# A nanobody against a PemK/MazF family toxin

Target, a type II toxin-antitoxin system PemK/MazF family toxin from Treponema primitia: MKPFDIFVAYISWKTGGKRRPVLMISTGDNNGPTASAAYGFGITTQYANKSETIKAKYYKIVDWKLAGLEKQSYVDTVRLLKLPPDVVSKAKPIGKLTQEDIEFLIAFLEK

Starting nanobody (VHH), numbered sequentially like the target: DVQLQASGGGSVQAGGSLRLSCVASQNIFPNFPLGWYRQVPGSQRERVALIGTRGTHLAGSVEGRFTISRDNAKNSIYLQMNNLKPEDSAVYYCRAKGDRSYWGQGTQVTVSS

Predicted starting complex, target first:
């Protein structure tokens, strides 16, 4: 797993959960429990029904097909997800963002 | 190896305009995002503008004053800088990002009040 790889993971919330694409942001590192954790953003197709405040935090993926996604998709930057090491170690990438999407996402996040 | 040559810097009074150019040694612009960055002494390089195949991005501090464009036939990108302010004074660099970053040499922009 490398930064900006996309893999499917189970994402849970209060009323349930769902398997969704996840964009890897950080693979984690060394010796602490938090330091060993990886971080990512969920990827969603649900955009049109969101508030304008939420839409402002959704990055529209330009090359979603080349990234291995099945339809127009968005990086949900509202919440950074903490990913357990065992989930990451078992995951297989389904794709990766193109360089154009990587650079525009980085610019999006720095606003 | 990709080589980038930036030019068009200079000294100008506040409110003035400059146009920066960056020429690549080979035709990589359609395939890689390109951009302009700037650096003042003692600070990190900051992104000013990006141009990709399907869009552009401008930093908030320059939006409405700067425009990025490209000419694929000339392997060039441009930064049109209007209504320049003293805080725009910096060394400006162009960058092509593929599997790694390729940086041009800087061109100095100095805006006097």
């Amino acid at each position: 797993m490398k930064p900006f790889d996309i893999f499917v993971a189970y994402i849970s919330w209060k009323t349930g959960g769902k398997r969704r694409p996840v964009l890897m942001i950080s693979t984690g590192d060394n010796n602490g429990p938090t330091a060993s954790a990886a971080y990512g953003f969920g990827i969603t197709t649900q955009y049109a029904n969101k508030s304008e405040t939420i839409k402002a935090k959704y990055y529209k993926i330009v090359d979603w097909k080349l990234a291995g996604l099945e339809k127009q998709s968005y990086v949900d930057t509202v919440r950074l997800l903490k990913l357990p090491p065992d989930v990451v170690s078992k995951a297989k990438p389904i794709g990766k963002l193109t360089q154009e999407d990587i650079e525009f996402l980085i610019a999006f996040l720095e606003k | 190896d990709v080589q980038l040559q930036a030019s068009g810097g200079g000294s100008v009074q506040a409110g003035g305009s400059l146009r920066l150019s960056c020429v690549a040694s080979q035709n990589i612009f359609p395939n890689f995002p390109l951009g302009w960055y700037r650096q003042v002494p003692g600070s990190q390089r900051e992104r000013v503008a990006l141009i990709g195949t399907r869009g552009t991005h401008l930093a908030g501090s320059v939006e409405g004053r700067f425009t990025i464009s490209r000419d694929n036939a000339k392997n060039s990108i441009y930064l049109q800088m209007n209504n320049l302010k003293p805080e725009d004074s910096a060394v400006y660099y162009c960058r092509a990002k593929g599997d790694r970053s390729y940086w041009g040499q800087g061109t100095q922009v100095t805006v006097s009040s």

The site comprised the target's helical residues Q99, E100, E103, F104, I106, A107 and E110, and its loop residues V62 and D63. All three CDRs and framework residue R47 of the nanobody met this acidic, partly hydrophobic surface. Every structure and outcome here was computed, not measured. Each mutant was made from and compared with the best design so far, called the working design.

## 1. G52Y

Binding with G52Y was predicted to worsen. In CDR2, G52 had only grazed the target's E100 and F104. The mutant could not be placed reliably, perhaps because an aromatic ring found no room there.

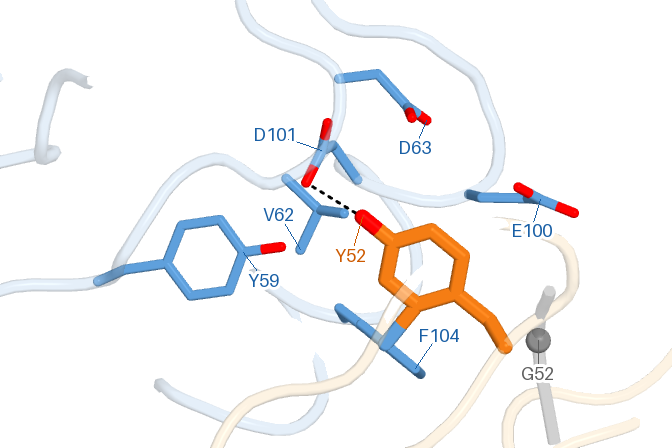
G52Y near target E100 and F104, with the old side chain gray, the new one orange and target residues blue. Each close-up shows one of several predicted models, with close polar atoms joined by dashes; only those that persist from model to model count as bonds in the text.

## 2. G98F

G98F, as modeled, appeared to impair binding. This CDR3 glycine had lain at the margin, brushing target Q99. No dependable pose emerged, and so slight a contact did not explain the loss.

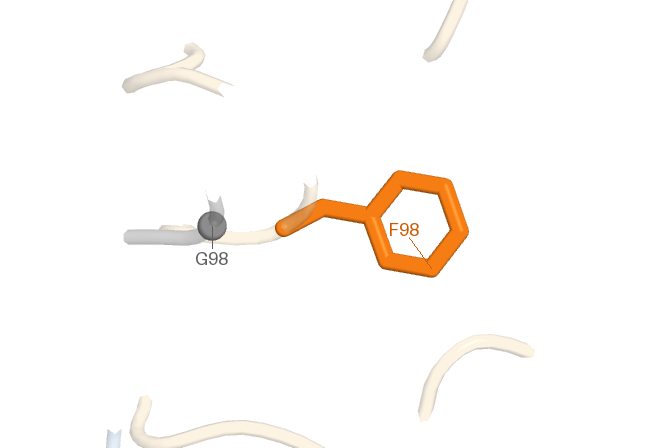
G98F, with no target residue close enough to be drawn.

## 3. K97I

Once K97I was in the sequence, predicted affinity was lower. K97 in CDR3 had rested against target E103. The mutant's placement was uncertain, but a branched hydrocarbon may have been a poor neighbor for that carboxylate.

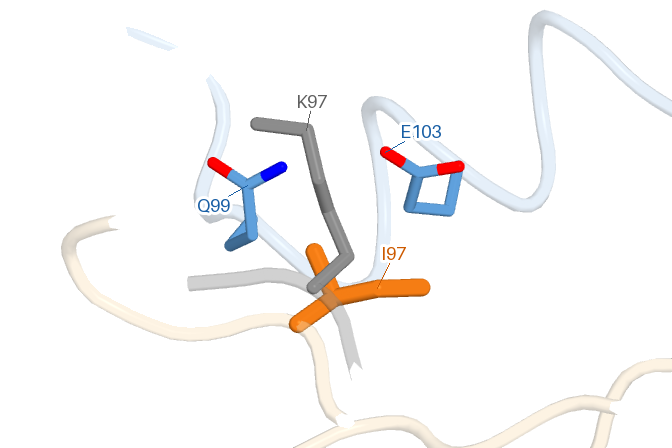
K97I with target Q99 and E103.

## 4. L50V

The L50V mutant was computed to bind more loosely than the working design. L50 in CDR2 had packed against target E103 and F104. Valine is shorter and may have failed to reach the phenyl ring, although no trustworthy pose was available to show this.

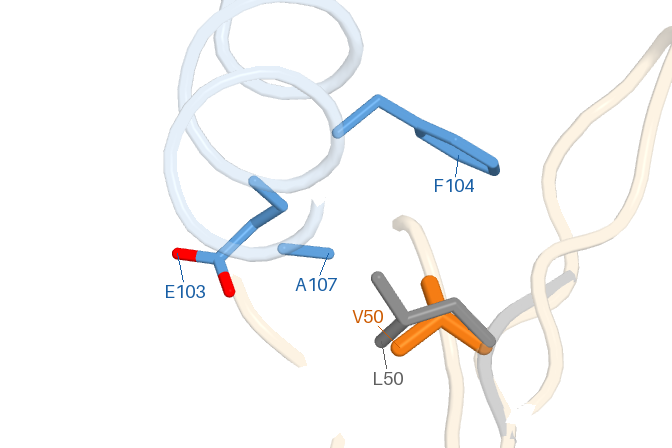
L50V laid onto the earlier pose, with target E103, F104 and A107.

## 5. G52H/T53R

For G52H/T53R, the prediction was much worse binding. These CDR2 edits replaced the glycine beside target E100 and F104 and a threonine that had made two hydrogen bonds to E100, one through backbone. The pose was unresolved. Crowding at 52 was plausible, but the pair did not separate the edits.

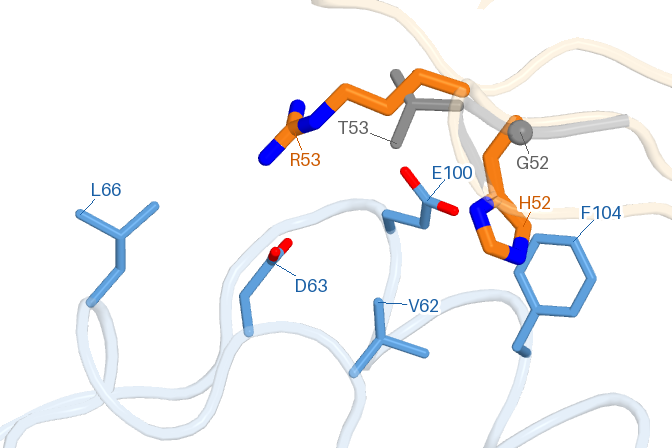
G52H/T53R laid onto the earlier pose, with target D63, E100 and F104.

## 6. P33D/G52I

Binding with P33D/G52I was predicted to worsen greatly. P33 in CDR1 had sat against target Q99, E100 and E103, so aspartate risked repulsion from two glutamates, while isoleucine again added bulk at 52. Either could have accounted for the loss, and the model settled on no clear pose.

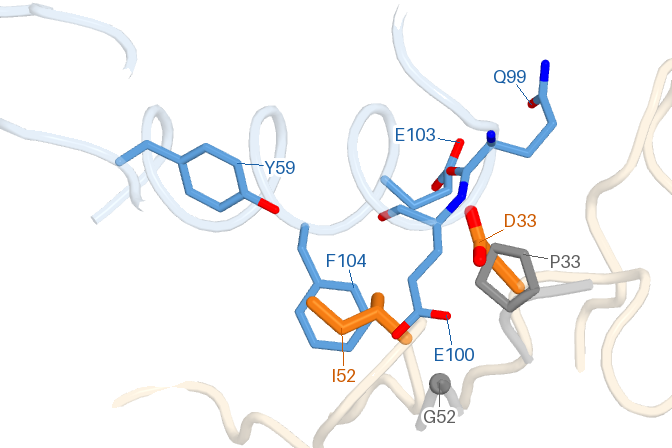
P33D/G52I laid onto the earlier pose, with target Q99, E100, E103 and F104.

## 7. K97S

Modeling K97S appeared to leave binding unaffected. Serine kept the contact with target E103, and the nanobody's R47 gained a salt bridge to that glutamate, possibly compensating for the lysine. A small polar residue thus seemed acceptable where isoleucine had not been. The working design kept K97.

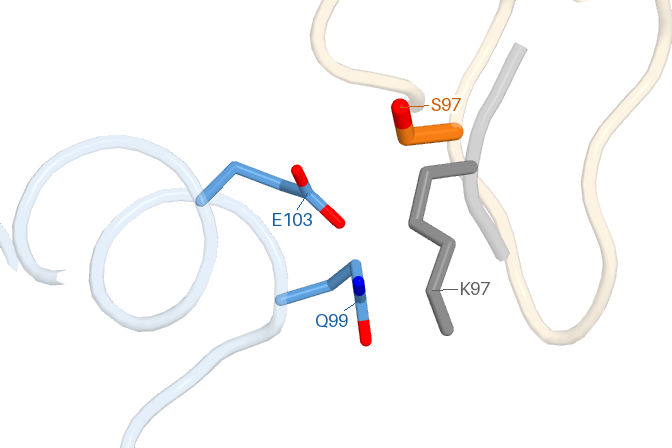
K97S with target Q99 and E103.

## 8. R54Y/L58K

With R54Y/L58K in place, affinity was expected to be lower. In CDR2, R54 had provided packing against target V62, a salt bridge to D63 and a backbone hydrogen bond to E100, whereas L58 had scarcely reached target K111. The mutant lacked a reliable pose. Removing a favorable charge and placing lysine near lysine were both possible costs.

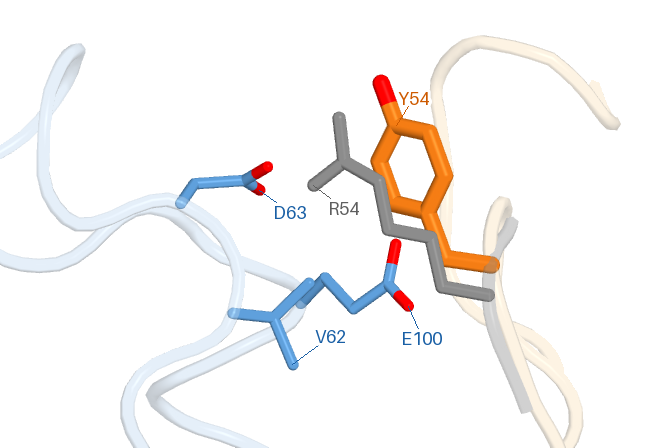
R54Y laid onto the earlier pose, with target V62, D63 and E100.

## 9. P33H/G55D

The P33H/G55D mutant was predicted to be a looser binder. Histidine replaced the compact proline against the target helix, and aspartate replaced a CDR2 glycine that had lightly touched target E100 and F104. With no firm placement, crowding at 33 and charge repulsion at 55 remained conjectures.

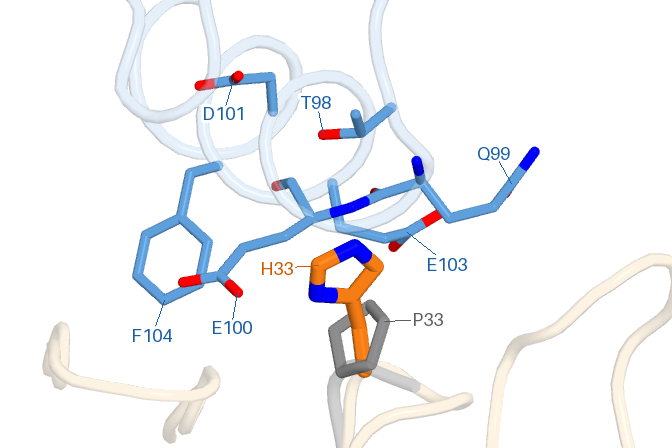
P33H laid onto the earlier pose, with target Q99, E100, E103 and F104.

## 10. T53R

For T53R, the forecast was better binding. Arginine gave up one of threonine's hydrogen bonds to target E100 but kept the backbone one, packed against E100 and formed a salt bridge with target D63. The nanobody's K97 also gained a hydrogen bond to target Q99. A long, positive side chain apparently suited the gap between the two acids, which implicated G52H in the earlier paired loss. This mutant became the working design.

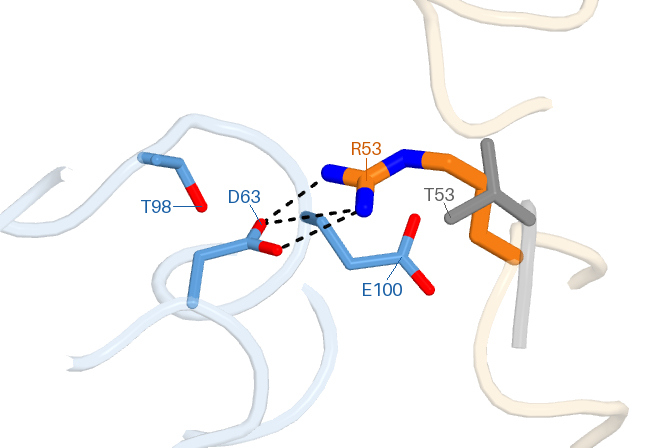
T53R with target D63 and E100.

## 11. R54L

Binding with R54L was predicted to worsen sharply. In the working design, R54 had lain against target V62 and made a backbone hydrogen bond to E100. The mutant could not be positioned with confidence. Leucine could in principle have made both contacts, so arginine's charge or reach probably mattered near this acidic patch.

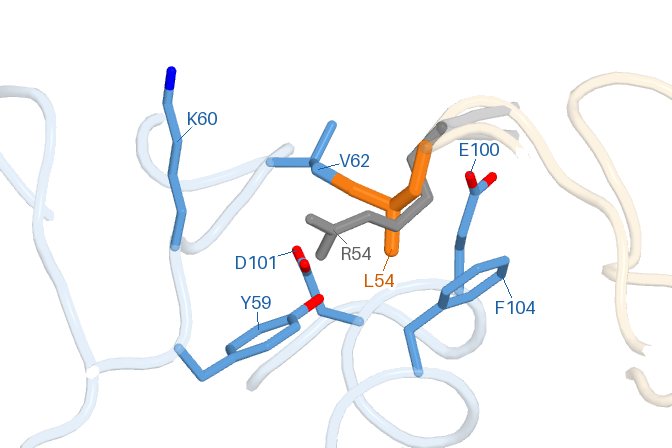
R54L with target V62, E100, D101 and F104.

## 12. P33V/G55S

P33V/G55S appeared in the model to enhance binding. Valine kept proline's contacts with target E100 and E103 and exchanged Q99 for F104. Where glycine had only skimmed F104, serine packed against it and made two hydrogen bonds to E100, one through backbone. The nanobody's L50 lost its contact with E103. Added nonpolar packing and polar bonding could each have helped, and both edits entered the working design.

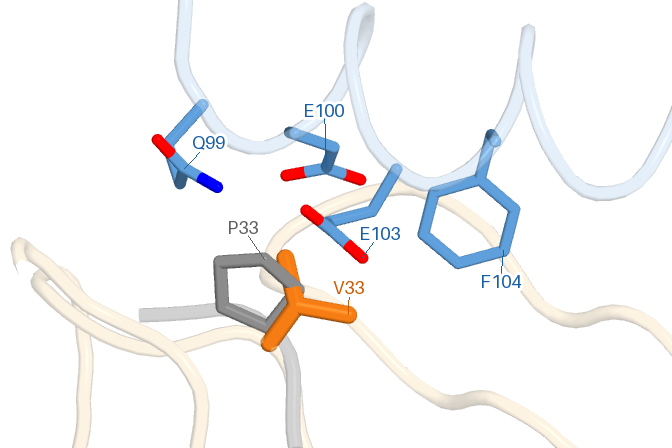
P33V with target Q99, E100, E103 and F104.

## 13. I51H/G52R

Once I51H/G52R was introduced, computed affinity was far lower. Both CDR2 residues had been in faint contact with target F104, and G52 with E100 as well. No credible pose resulted. Even a positive charge at 52 accompanied a loss, consistent with a lack of space, although I51H could also have contributed.

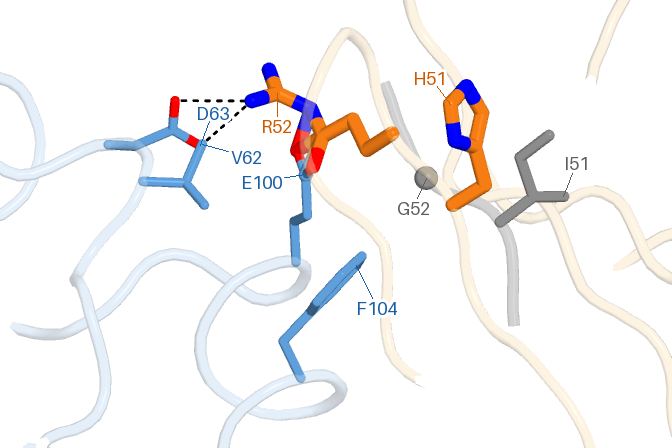
I51H/G52R with target D63, E100 and F104.

## 14. G98T

The G98T mutant was predicted to bind on a par with the working design. Threonine turned a glancing contact with target Q99 into a backbone hydrogen bond, with no evident benefit. This position seemed to accept a small polar residue more readily than phenylalanine. G98 was retained.

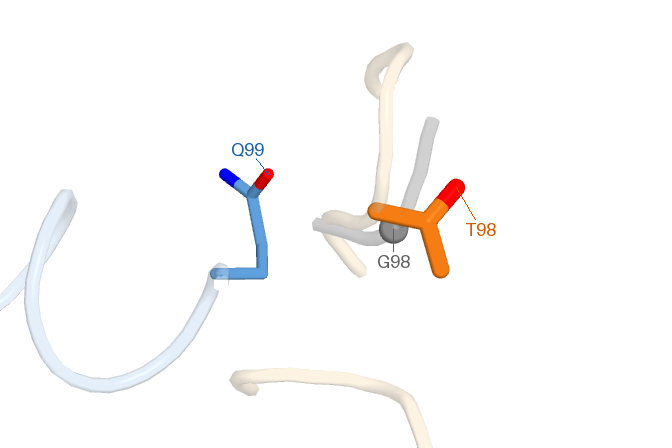
G98T with target Q99.

## 15. R53K/S55R

For R53K/S55R, the expectation was little change in binding. Lysine kept the salt bridge to target D63 and the backbone hydrogen bond to E100, but lost arginine's salt bridge to E100. R55 traded serine's hydrogen bonds for salt bridges to target E100 and D101 and a hydrogen bond to Y59, while packing against V62, E100 and F104. On the nanobody, L50 regained target E103, but R54 lost its V62 contact and its backbone bond to E100. Gains and losses may have canceled, and neither edit was kept.

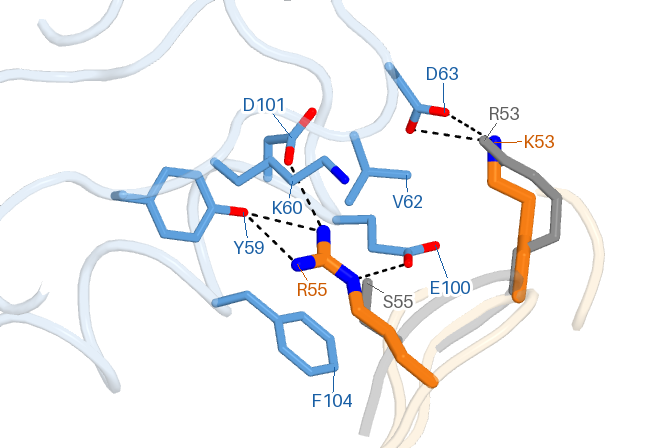
R53K/S55R with target Y59, D63, E100, D101 and F104.

## 16. S55T/G98R

Binding with S55T/G98R was predicted to worsen. Threonine still touched target F104 but made neither of serine's hydrogen bonds to E100, and the nanobody's R54 lost contact with target V62. R98, like glycine, hardly reached target Q99. The contacts suggested that threonine's extra methyl group disturbed CDR2, but neither edit was tested alone.

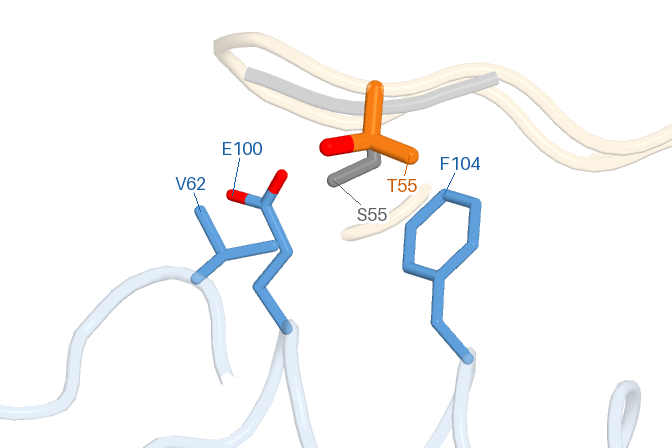
S55T with target V62, E100 and F104.

## The final design and the target's preferences

The best design overall carried P33V/T53R/G55S. It was predicted to bind far better than the starting nanobody, with moderate confidence in the modeled interface.

Final sequence: DVQLQASGGGSVQAGGSLRLSCVASQNIFPNFVLGWYRQVPGSQRERVALIGRRSTHLAGSVEGRFTISRDNAKNSIYLQMNNLKPEDSAVYYCRAKGDRSYWGQGTQVTVSS

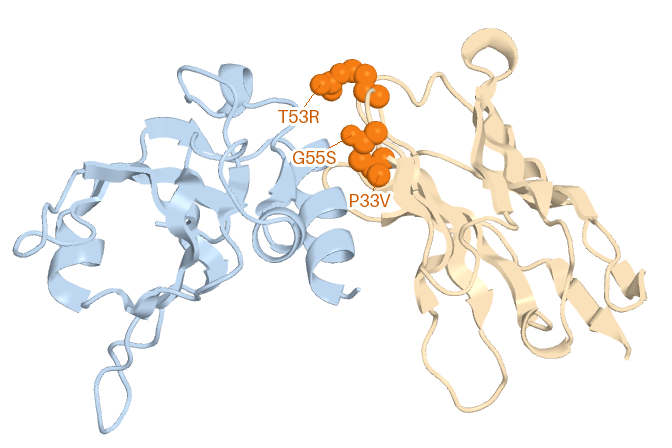
The final complex, with the target pale blue, the nanobody pale orange and the side chains that differ from the start as orange spheres.

The predictions favored positive side chains facing the target's acids and modest hydrophobic ones around its F104. In CDR2, arginines at 53 and 54 engaged target D63 and E100, while serine at 55 hydrogen-bonded to E100. Binder V33, L50 and H57 packed against F104. Farther along the helix, binder R95 and K97 paired with target E103, and R47 with E110, although 97 also tolerated serine.

The predictions argued against enlarging G52, replacing R54 with an uncharged residue, shortening L50, or placing isoleucine at 97 or a bulky residue at 98. Aspartate at 33 or 55 also looked unfavorable, though it appeared only in paired edits. Extra contacts did not always improve predicted binding, and seemed most useful when the neighboring CDR2 contacts survived.